Designing a minibinder against catechol O-methyltransferase

An arginine, long and positively charged, sits on a loop of fungal catechol O-methyltransferase, at a site formed largely by helices. The structures and binding outcomes below all come from computation, with no experimental measurement behind them.

Target: MGTLNGFTGEAYQPQGEKYFDDGREVALLHFIYNHSKLSDMRGNPQKVLEAIDEYGKTKKYLMNVGEHKSGIVVDLIKSVRPQTMVELGGYVGYSAIAFGAAFREAGGRRYYSLEYNPEFGAVIASLVDLAGLHDVVRVEIGPASASLRRLYANGTLSKIDLMFLDHVKPLYTPDLKLCEELGLIGPGSVLAADNVVKPGNPPYLEYVRGTVEQKRQNSQKNTGSSDGEQAGEPEAYGNPNLIYVSKFVEGWEPSGVPDAVEVTKCTGVQE

Starting minibinder: SEEEEIEEIREEAKRVLRELIRRAGRKKAKSPEVRGEIILALLYLILDGFKKLGLDPDERSRKAFDMFEGFLIALRRIR

In silico complex, binder last:
């Protein structure tokens, strides 16, 4: 439980009403590589994270997980000790560096950062290299579903021990169901989903908090609906038999706005 | 010379860019996946090339980024 209001330290610059396609992510690289303390950052994940935070606080807002919520996931990495970890949505690499460092320290083998945007992917890869984490962190670019299918099909990815969901909010549930269907998520897997308060994700929360019976019933309703199938691209079936136990963990956005991480463990399969 | 070695890195990056676009075909070169493959290949090639030079580590990083940014701009124009 945090303090009243709970947020400490300096907030990032205010987040606007919408995403600005103004090149701020590449400008972050300019800021970092021309930084007077660049030599302190080389091979030092914490110093790279501090520089990213400096940019967000003094220049332009960045859609990072931020230091407050990253602590929740870092603690989870320490307890789970994942051999394989996947993040959906890497943005400018804050989480890949923070979690990648904790992941390597915990003895993890491979961390995949799945990023849709090729330029964001380049920012992640550049900062991961600067931080000295390229030996464990690998960036995959394209839609998360396409990257997951490719890594599964070529035998690179077979089981995810810890997955961090932080990409396009409507895709949390469909992409989780894809992982379930492919067998990438199953008993022993742990999920950490960002942004379950700000902006929120009611469909995802309903899914991971639902009982197996509720998930089975919803799958039967969707399978029987021909109108839904004609309306668009069908959602992966998933595996409604997986037993999930979820908990809500309070945190804060870099702006100081309250948010949370939903932590889910798959404890088994129900017949 | 240092300048010649840097130009060799640039020329190798240009060759790799042309080859990757040729292998993918023009339509597929517009997809996020293929663009991502090209971007990462160029980034790692440039970083590795500069790592082999005897430059100050911070100067290496700045010059490598400057070169890579040039390729990002070029890739944006291939639409």
């Amino acid at each position: 439980m945090g303090t009243l209001n709970g947020f400490t330290g300096e907030a990032y610059q205010p987040q606007g009403e919408k995403y600005f396609d103004d090149g701020r992510e590449v400008a972050l690289l300019h800021f970092i590589y021309n930084h007077s303390k660049l030599s302190d950052m080389r091979g030092n994940p914490q110093k790279v994270l501090e520089a990213i935070d400096e940019y967000g606080k003094t220049k332009k807002y960045l859609m990072n997980v931020g230091e407050h919520k990253s602590g929740i996931v870092v603690d989870l990495i320490k307890s789970v000790r994942p051999q394989t970890m996947v993040e959906l949505g890497g943005y400018v690499g804050y989480s890949a560096i923070a979690f990648g460092a904790a992941f390597r320290e915990a003895g993890g083998r491979r961390y995949y950062s799945l990023e849709y945007n090729p330029e964001f992917g380049a920012v992640i890869a550049s900062l991961v290299d600067l931080a000295g984490l390229h030996d464990v962190v690998r960036v995959e670019i394209g839609p998360a579903s396409a990257s997951l299918r490719r890594l599964y099909a070529n035998g690179t990815l077979s089981k995810i021990d810890l997955m961090f969901l932080d990409h396009v909010k409507p895709l949390y549930t469909p992409d989780l169901k894809l992982c379930e269907e492919l067998g990438l998520i199953g008993p022993g897997s742990v999920l950490a989903a960002d942004n379950v308060v700000k902006p929120g994700n009611p469909p995802y929360l309903e899914y991971v908090r639902g009982t197996v019976e509720q998930k089975r019933q919803n799958s039967q309703k969707n399978t029987g609906s021909s109108d839904g199938e004609q309306a668009g691209e069908p959602e992966a079936y998933g595996n409604p038999n997986l037993i999930y136990v979820s908990k809500f963990v309070e945190g804060w956005e870099p702006s100081g706005v309250p948010d949370a991480v939903e932590v889910t463990k798959c404890t088994g399969v129900q017949e | 010379s240092e300048e010649e070695e840097i130009e060799e890195i640039r020329e190798e990056a240009k060759r790799v860019l042309r080859e990757l676009i040729r292998r993918a075909g023009r339509k597929k070169a517009k997809s996020p996946e293929v663009r991502g493959e090209i971007i990462l290949a160029l980034l790692y090639l440039i970083l590795d090339g500069f790592k082999k030079l005897g430059l100050d580590p911070d100067e290496r990083s700045r010059k490598a980024f400057d070169m890579f940014e040039g390729f990002l701009i070029a890739l944006r124009r291939i639409r």

The binder meets the target with its second and third helices. Every mutation is in the binder and is made on the best design so far, initially the starting sequence.

Problem: Is E33W+Y44F predicted to bind more firmly than the starting design?

Solution: No, less firmly. In helix 2, E33 lies against target G142 and P143, while Y44 grazes target A125. The variant has no reliable pose. Tryptophan may be too bulky for that loop, but its effect cannot be separated from losing the tyrosine hydroxyl.

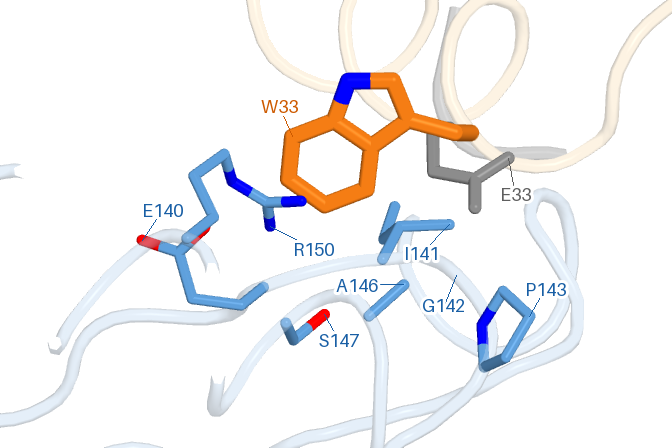
E33W overlaid on the earlier pose near target G142 and P143, with the old side chain gray, the new one orange and target residues blue. Dashes in these pictures mark polar contacts in a single prediction; a bond that most other predictions lack is treated as absent in the text.

Problem: How does R76N compare with the best design so far on predicted binding?

Solution: It falls behind. R76, in helix 3, forms a salt bridge with target E119. No dependable pose emerges for the short, neutral asparagine, which probably cannot replace that charge pairing.

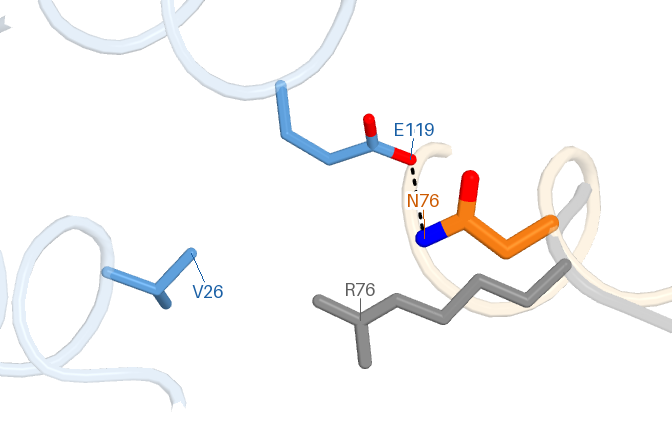
R76N with target V26 and E119.

Problem: What does L43I+P57E do to predicted affinity?

Solution: It reduces it. L43 rests on target A125, and P57 lies against target R42, hydrogen-bonding to it through the backbone. The new pose is uncertain. Isoleucine's branching or the loss of proline's rigidity could be responsible.

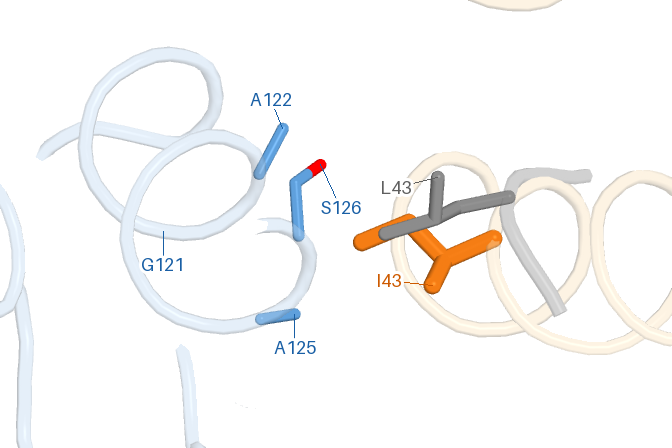
L43I overlaid on the earlier pose near target A122 and A125.

Problem: Is E33D predicted to strengthen or weaken binding?

Solution: To weaken it, leaving no trustworthy pose. Aspartate keeps the charge but is one carbon shorter, so it may fall short of target G142 and P143, where glutamate rests.

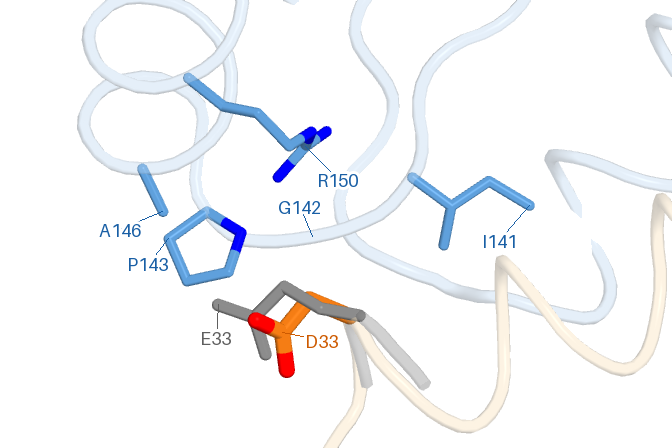
E33D with target G142 and P143.

Problem: Is Y44R+R76Y expected to hold the target as well as before?

Solution: No, less well, and its placement is unclear. Tyrosine cannot reproduce R76's salt bridge to target E119, which fits the R76N result. However, the new charge at binder position 44, beside target A125, may also contribute.

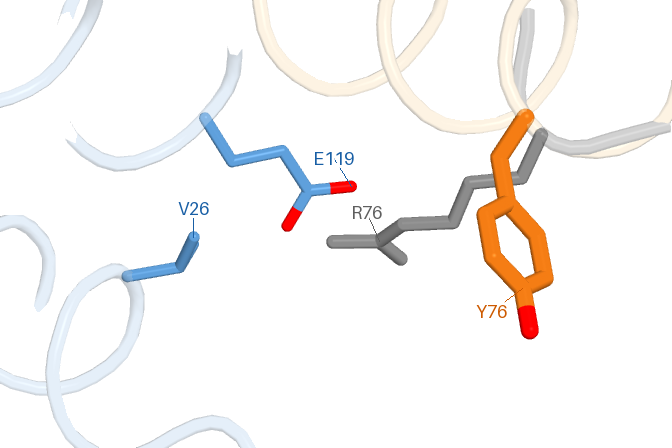
R76Y overlaid on the earlier pose near target V26 and E119.

Problem: Does L40Y bind more firmly in the model than the best design so far?

Solution: No, less firmly. L40 makes a nonpolar contact with I141 on a target strand. The variant cannot be placed reliably, perhaps because a large ring with a polar tip fits poorly there.

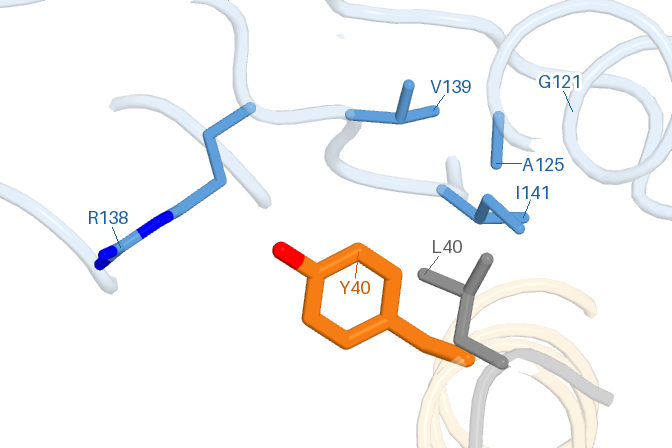
L40Y with target V139 and I141.

Problem: How does R62L stack up on predicted binding?

Solution: It trails the best design so far and has no clear pose. R62 lies against target Y33, and leucine may lack the reach or polar end that suits this spot.

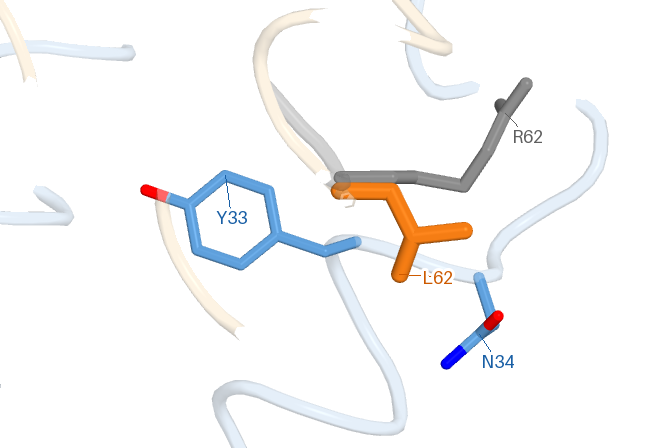
R62L with target Y33 and N34.

Problem: What does F65Y do to computed affinity?

Solution: It raises it, and F65Y is carried forward. In helix 3, F65 touches target L29, H30 and Y33, whereas Y65 here touches only Y33. Tyrosine keeps the ring and adds a hydroxyl, but these contacts do not explain the gain.

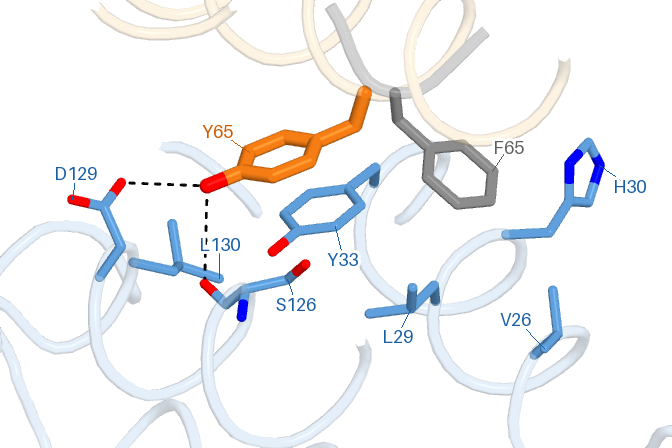
F65Y with target L29, H30 and Y33.

Problem: Is D58T predicted to strengthen or weaken binding?

Solution: To weaken it greatly relative to the F65Y design. D58 touches target S39 and forms a salt bridge with target R42. Threonine yields no reliable pose, plausibly because it removes that negative charge.

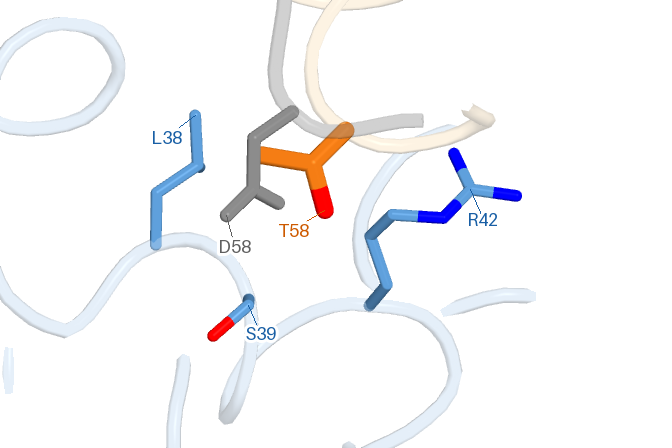
D58T with target S39 and R42.

Problem: Is E69D expected to hold on as well as the best design so far?

Solution: No, far less well, with no settled pose. E69 only brushes target V26 and H30, so its contacts hardly account for the drop. Aspartate's weaker tendency to form a helix is one possibility.

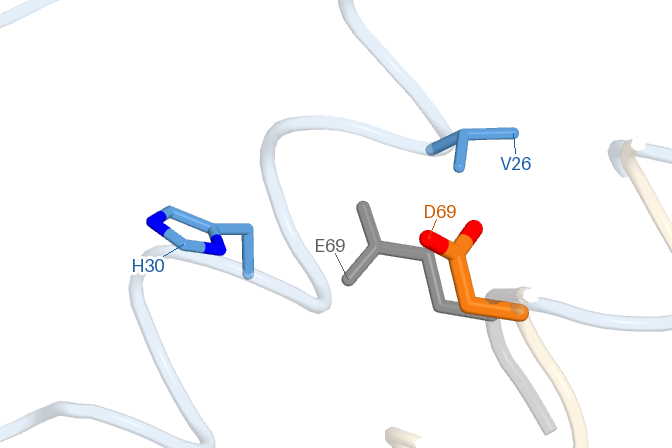
E69D with target V26 and H30.

Problem: Does I39M+S61Y give firmer predicted binding?

Solution: No, much weaker binding, and the pose is unresolved. I39 sits on target P118 and A122, while S61 hydrogen-bonds to target R42. Tyrosine may crowd that arginine, or flexible methionine may pack less well.

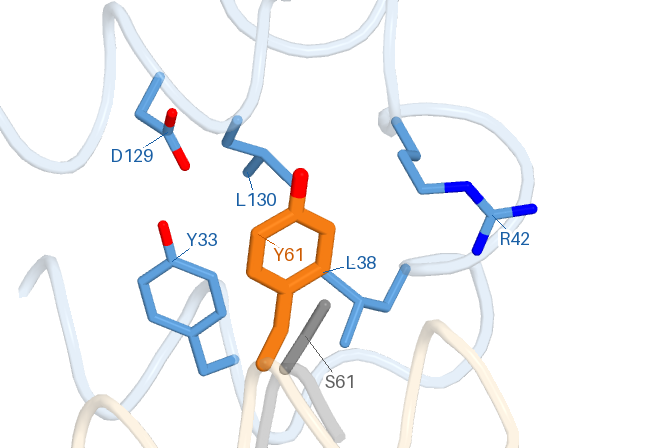
S61Y with target Y33, L38 and R42.

Problem: Where does L47R+F68M stand on predicted binding?

Solution: Far behind the best design so far. L47 contacts target D129, and F68 covers target A122. Arginine could pair with the aspartate, while methionine gives up a broad ring. With no credible pose and two mutations, neither can be singled out.

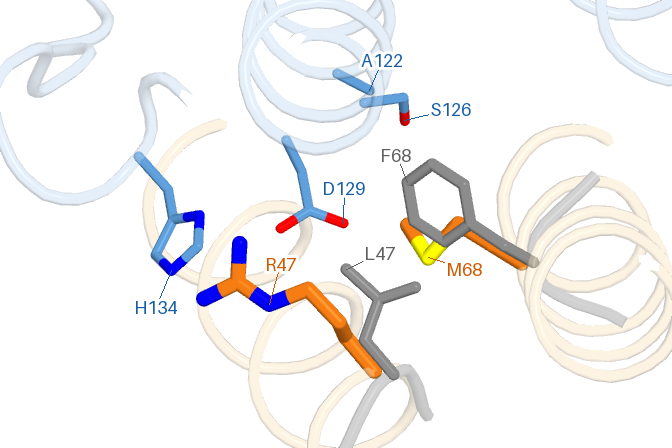
L47R+F68M with target A122 and D129.

Problem: What does P32R+R76F do to predicted affinity?

Solution: It reduces it sharply, leaving the pose in doubt. P32 nestles against target Y116 and P118, and R76 both touches and pairs with target E119. Losing that salt bridge again is a likely factor, though replacing the compact proline may also matter.

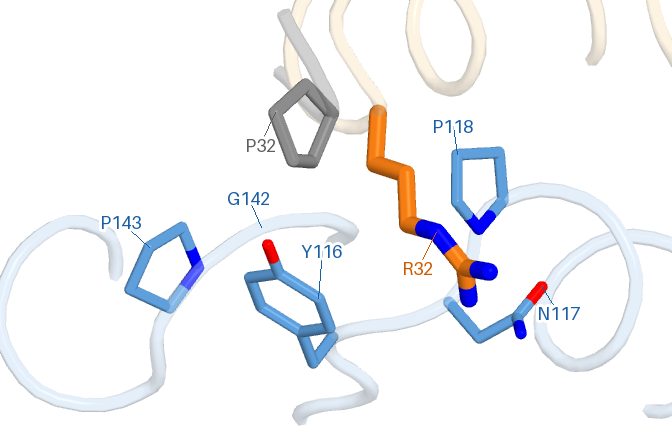
P32R overlaid on the earlier pose near target Y116 and P118.

Problem: Is L47M predicted to strengthen or weaken binding?

Solution: To weaken it greatly, with no dependable pose. Methionine adds flexibility but no charge to complement target D129, which L47 touches. That contact alone does not explain so large a loss.

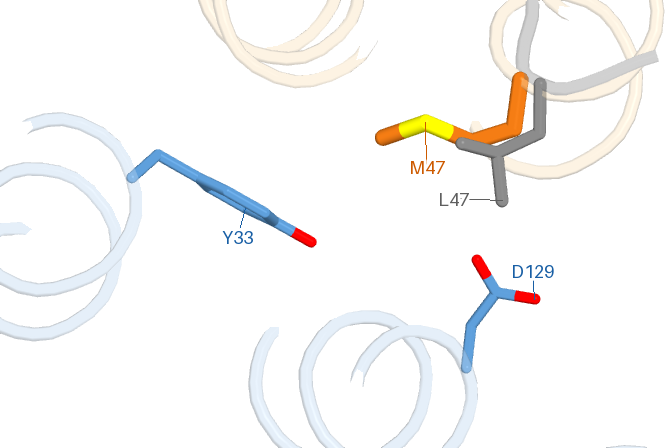
L47M with target Y33 and D129.

Problem: Is S61D expected to hold the target as well as before?

Solution: Yes, and far better, so S61D joins F65Y. Serine's hydrogen bond to target R42 gives way to a salt bridge, and D61 also rests on target Y33. A second carboxylate at this arginine, alongside binder D58, probably drives the gain. Binder D58 picks up a contact with target L38 as binder R62 loses one. Binder R60 now lies near target R42, a possible repulsion that is evidently tolerated.

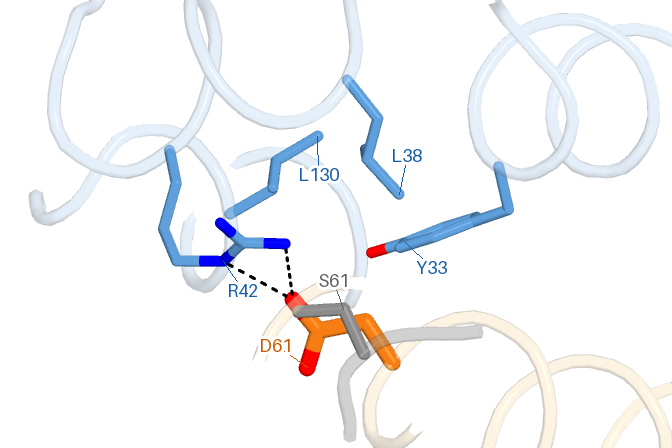
S61D with target Y33, L38 and R42.

Problem: Is I39Y+L47R predicted to bind more firmly than the best design so far?

Solution: Yes, more firmly, and both mutations are kept. Y39 retains isoleucine's contacts with target P118 and A122 and also reaches target E119. Where L47 only skims target D129, R47 lies against it and forms a salt bridge. Binder L43 gains a contact with target S126. Either mutation may supply the benefit. L47R's different showing here makes F68M a suspect in the earlier pairing, although the background has changed too.

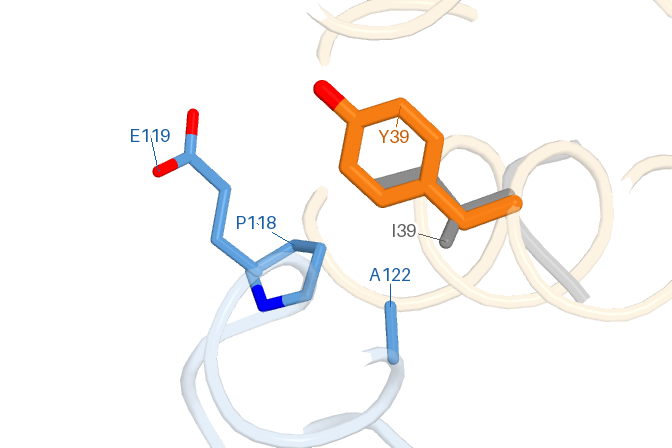
I39Y with target P118, E119 and A122.

The overall best design carries I39Y+L47R+S61D+F65Y. It is predicted to bind far better than the start, with a confidently modelled interface.

Final sequence: SEEEEIEEIREEAKRVLRELIRRAGRKKAKSPEVRGEIYLALLYLIRDGFKKLGLDPDERDRKAYDMFEGFLIALRRIR

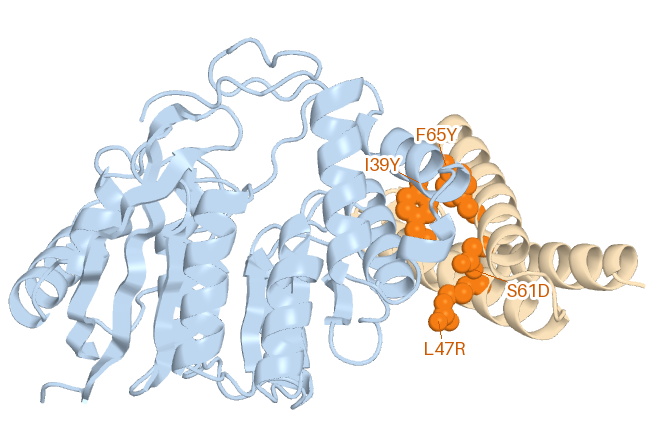
The final complex, with the target pale blue, the binder pale orange and side chains that differ from the start as orange spheres.

For this target, the predictions favor complementary charges: aspartates at binder positions 58 and 61 for target R42, and arginine at binder 76 for target E119. Arginine at binder 47 suits target D129, although its gain appears only together with tyrosine at binder 39.

They also favor tyrosine at binder 65, which in the final model lies on target L29, H30 and Y33 and hydrogen-bonds to the H30 backbone. Binder P32, Y39, L40, L43 and F68 supply rings and nonpolar surface over target Y116, P118, I141, A125 and A122, while binder P57 meets target R42 and binder R62 meets the backbone of target Y33.

The predictions argue against removing the charge at binder 58, 62 or 76, shortening the glutamates at binder 33 or 69, and placing tyrosine at binder 40 or methionine at binder 47. Even a conservative mutation can be costly at this site.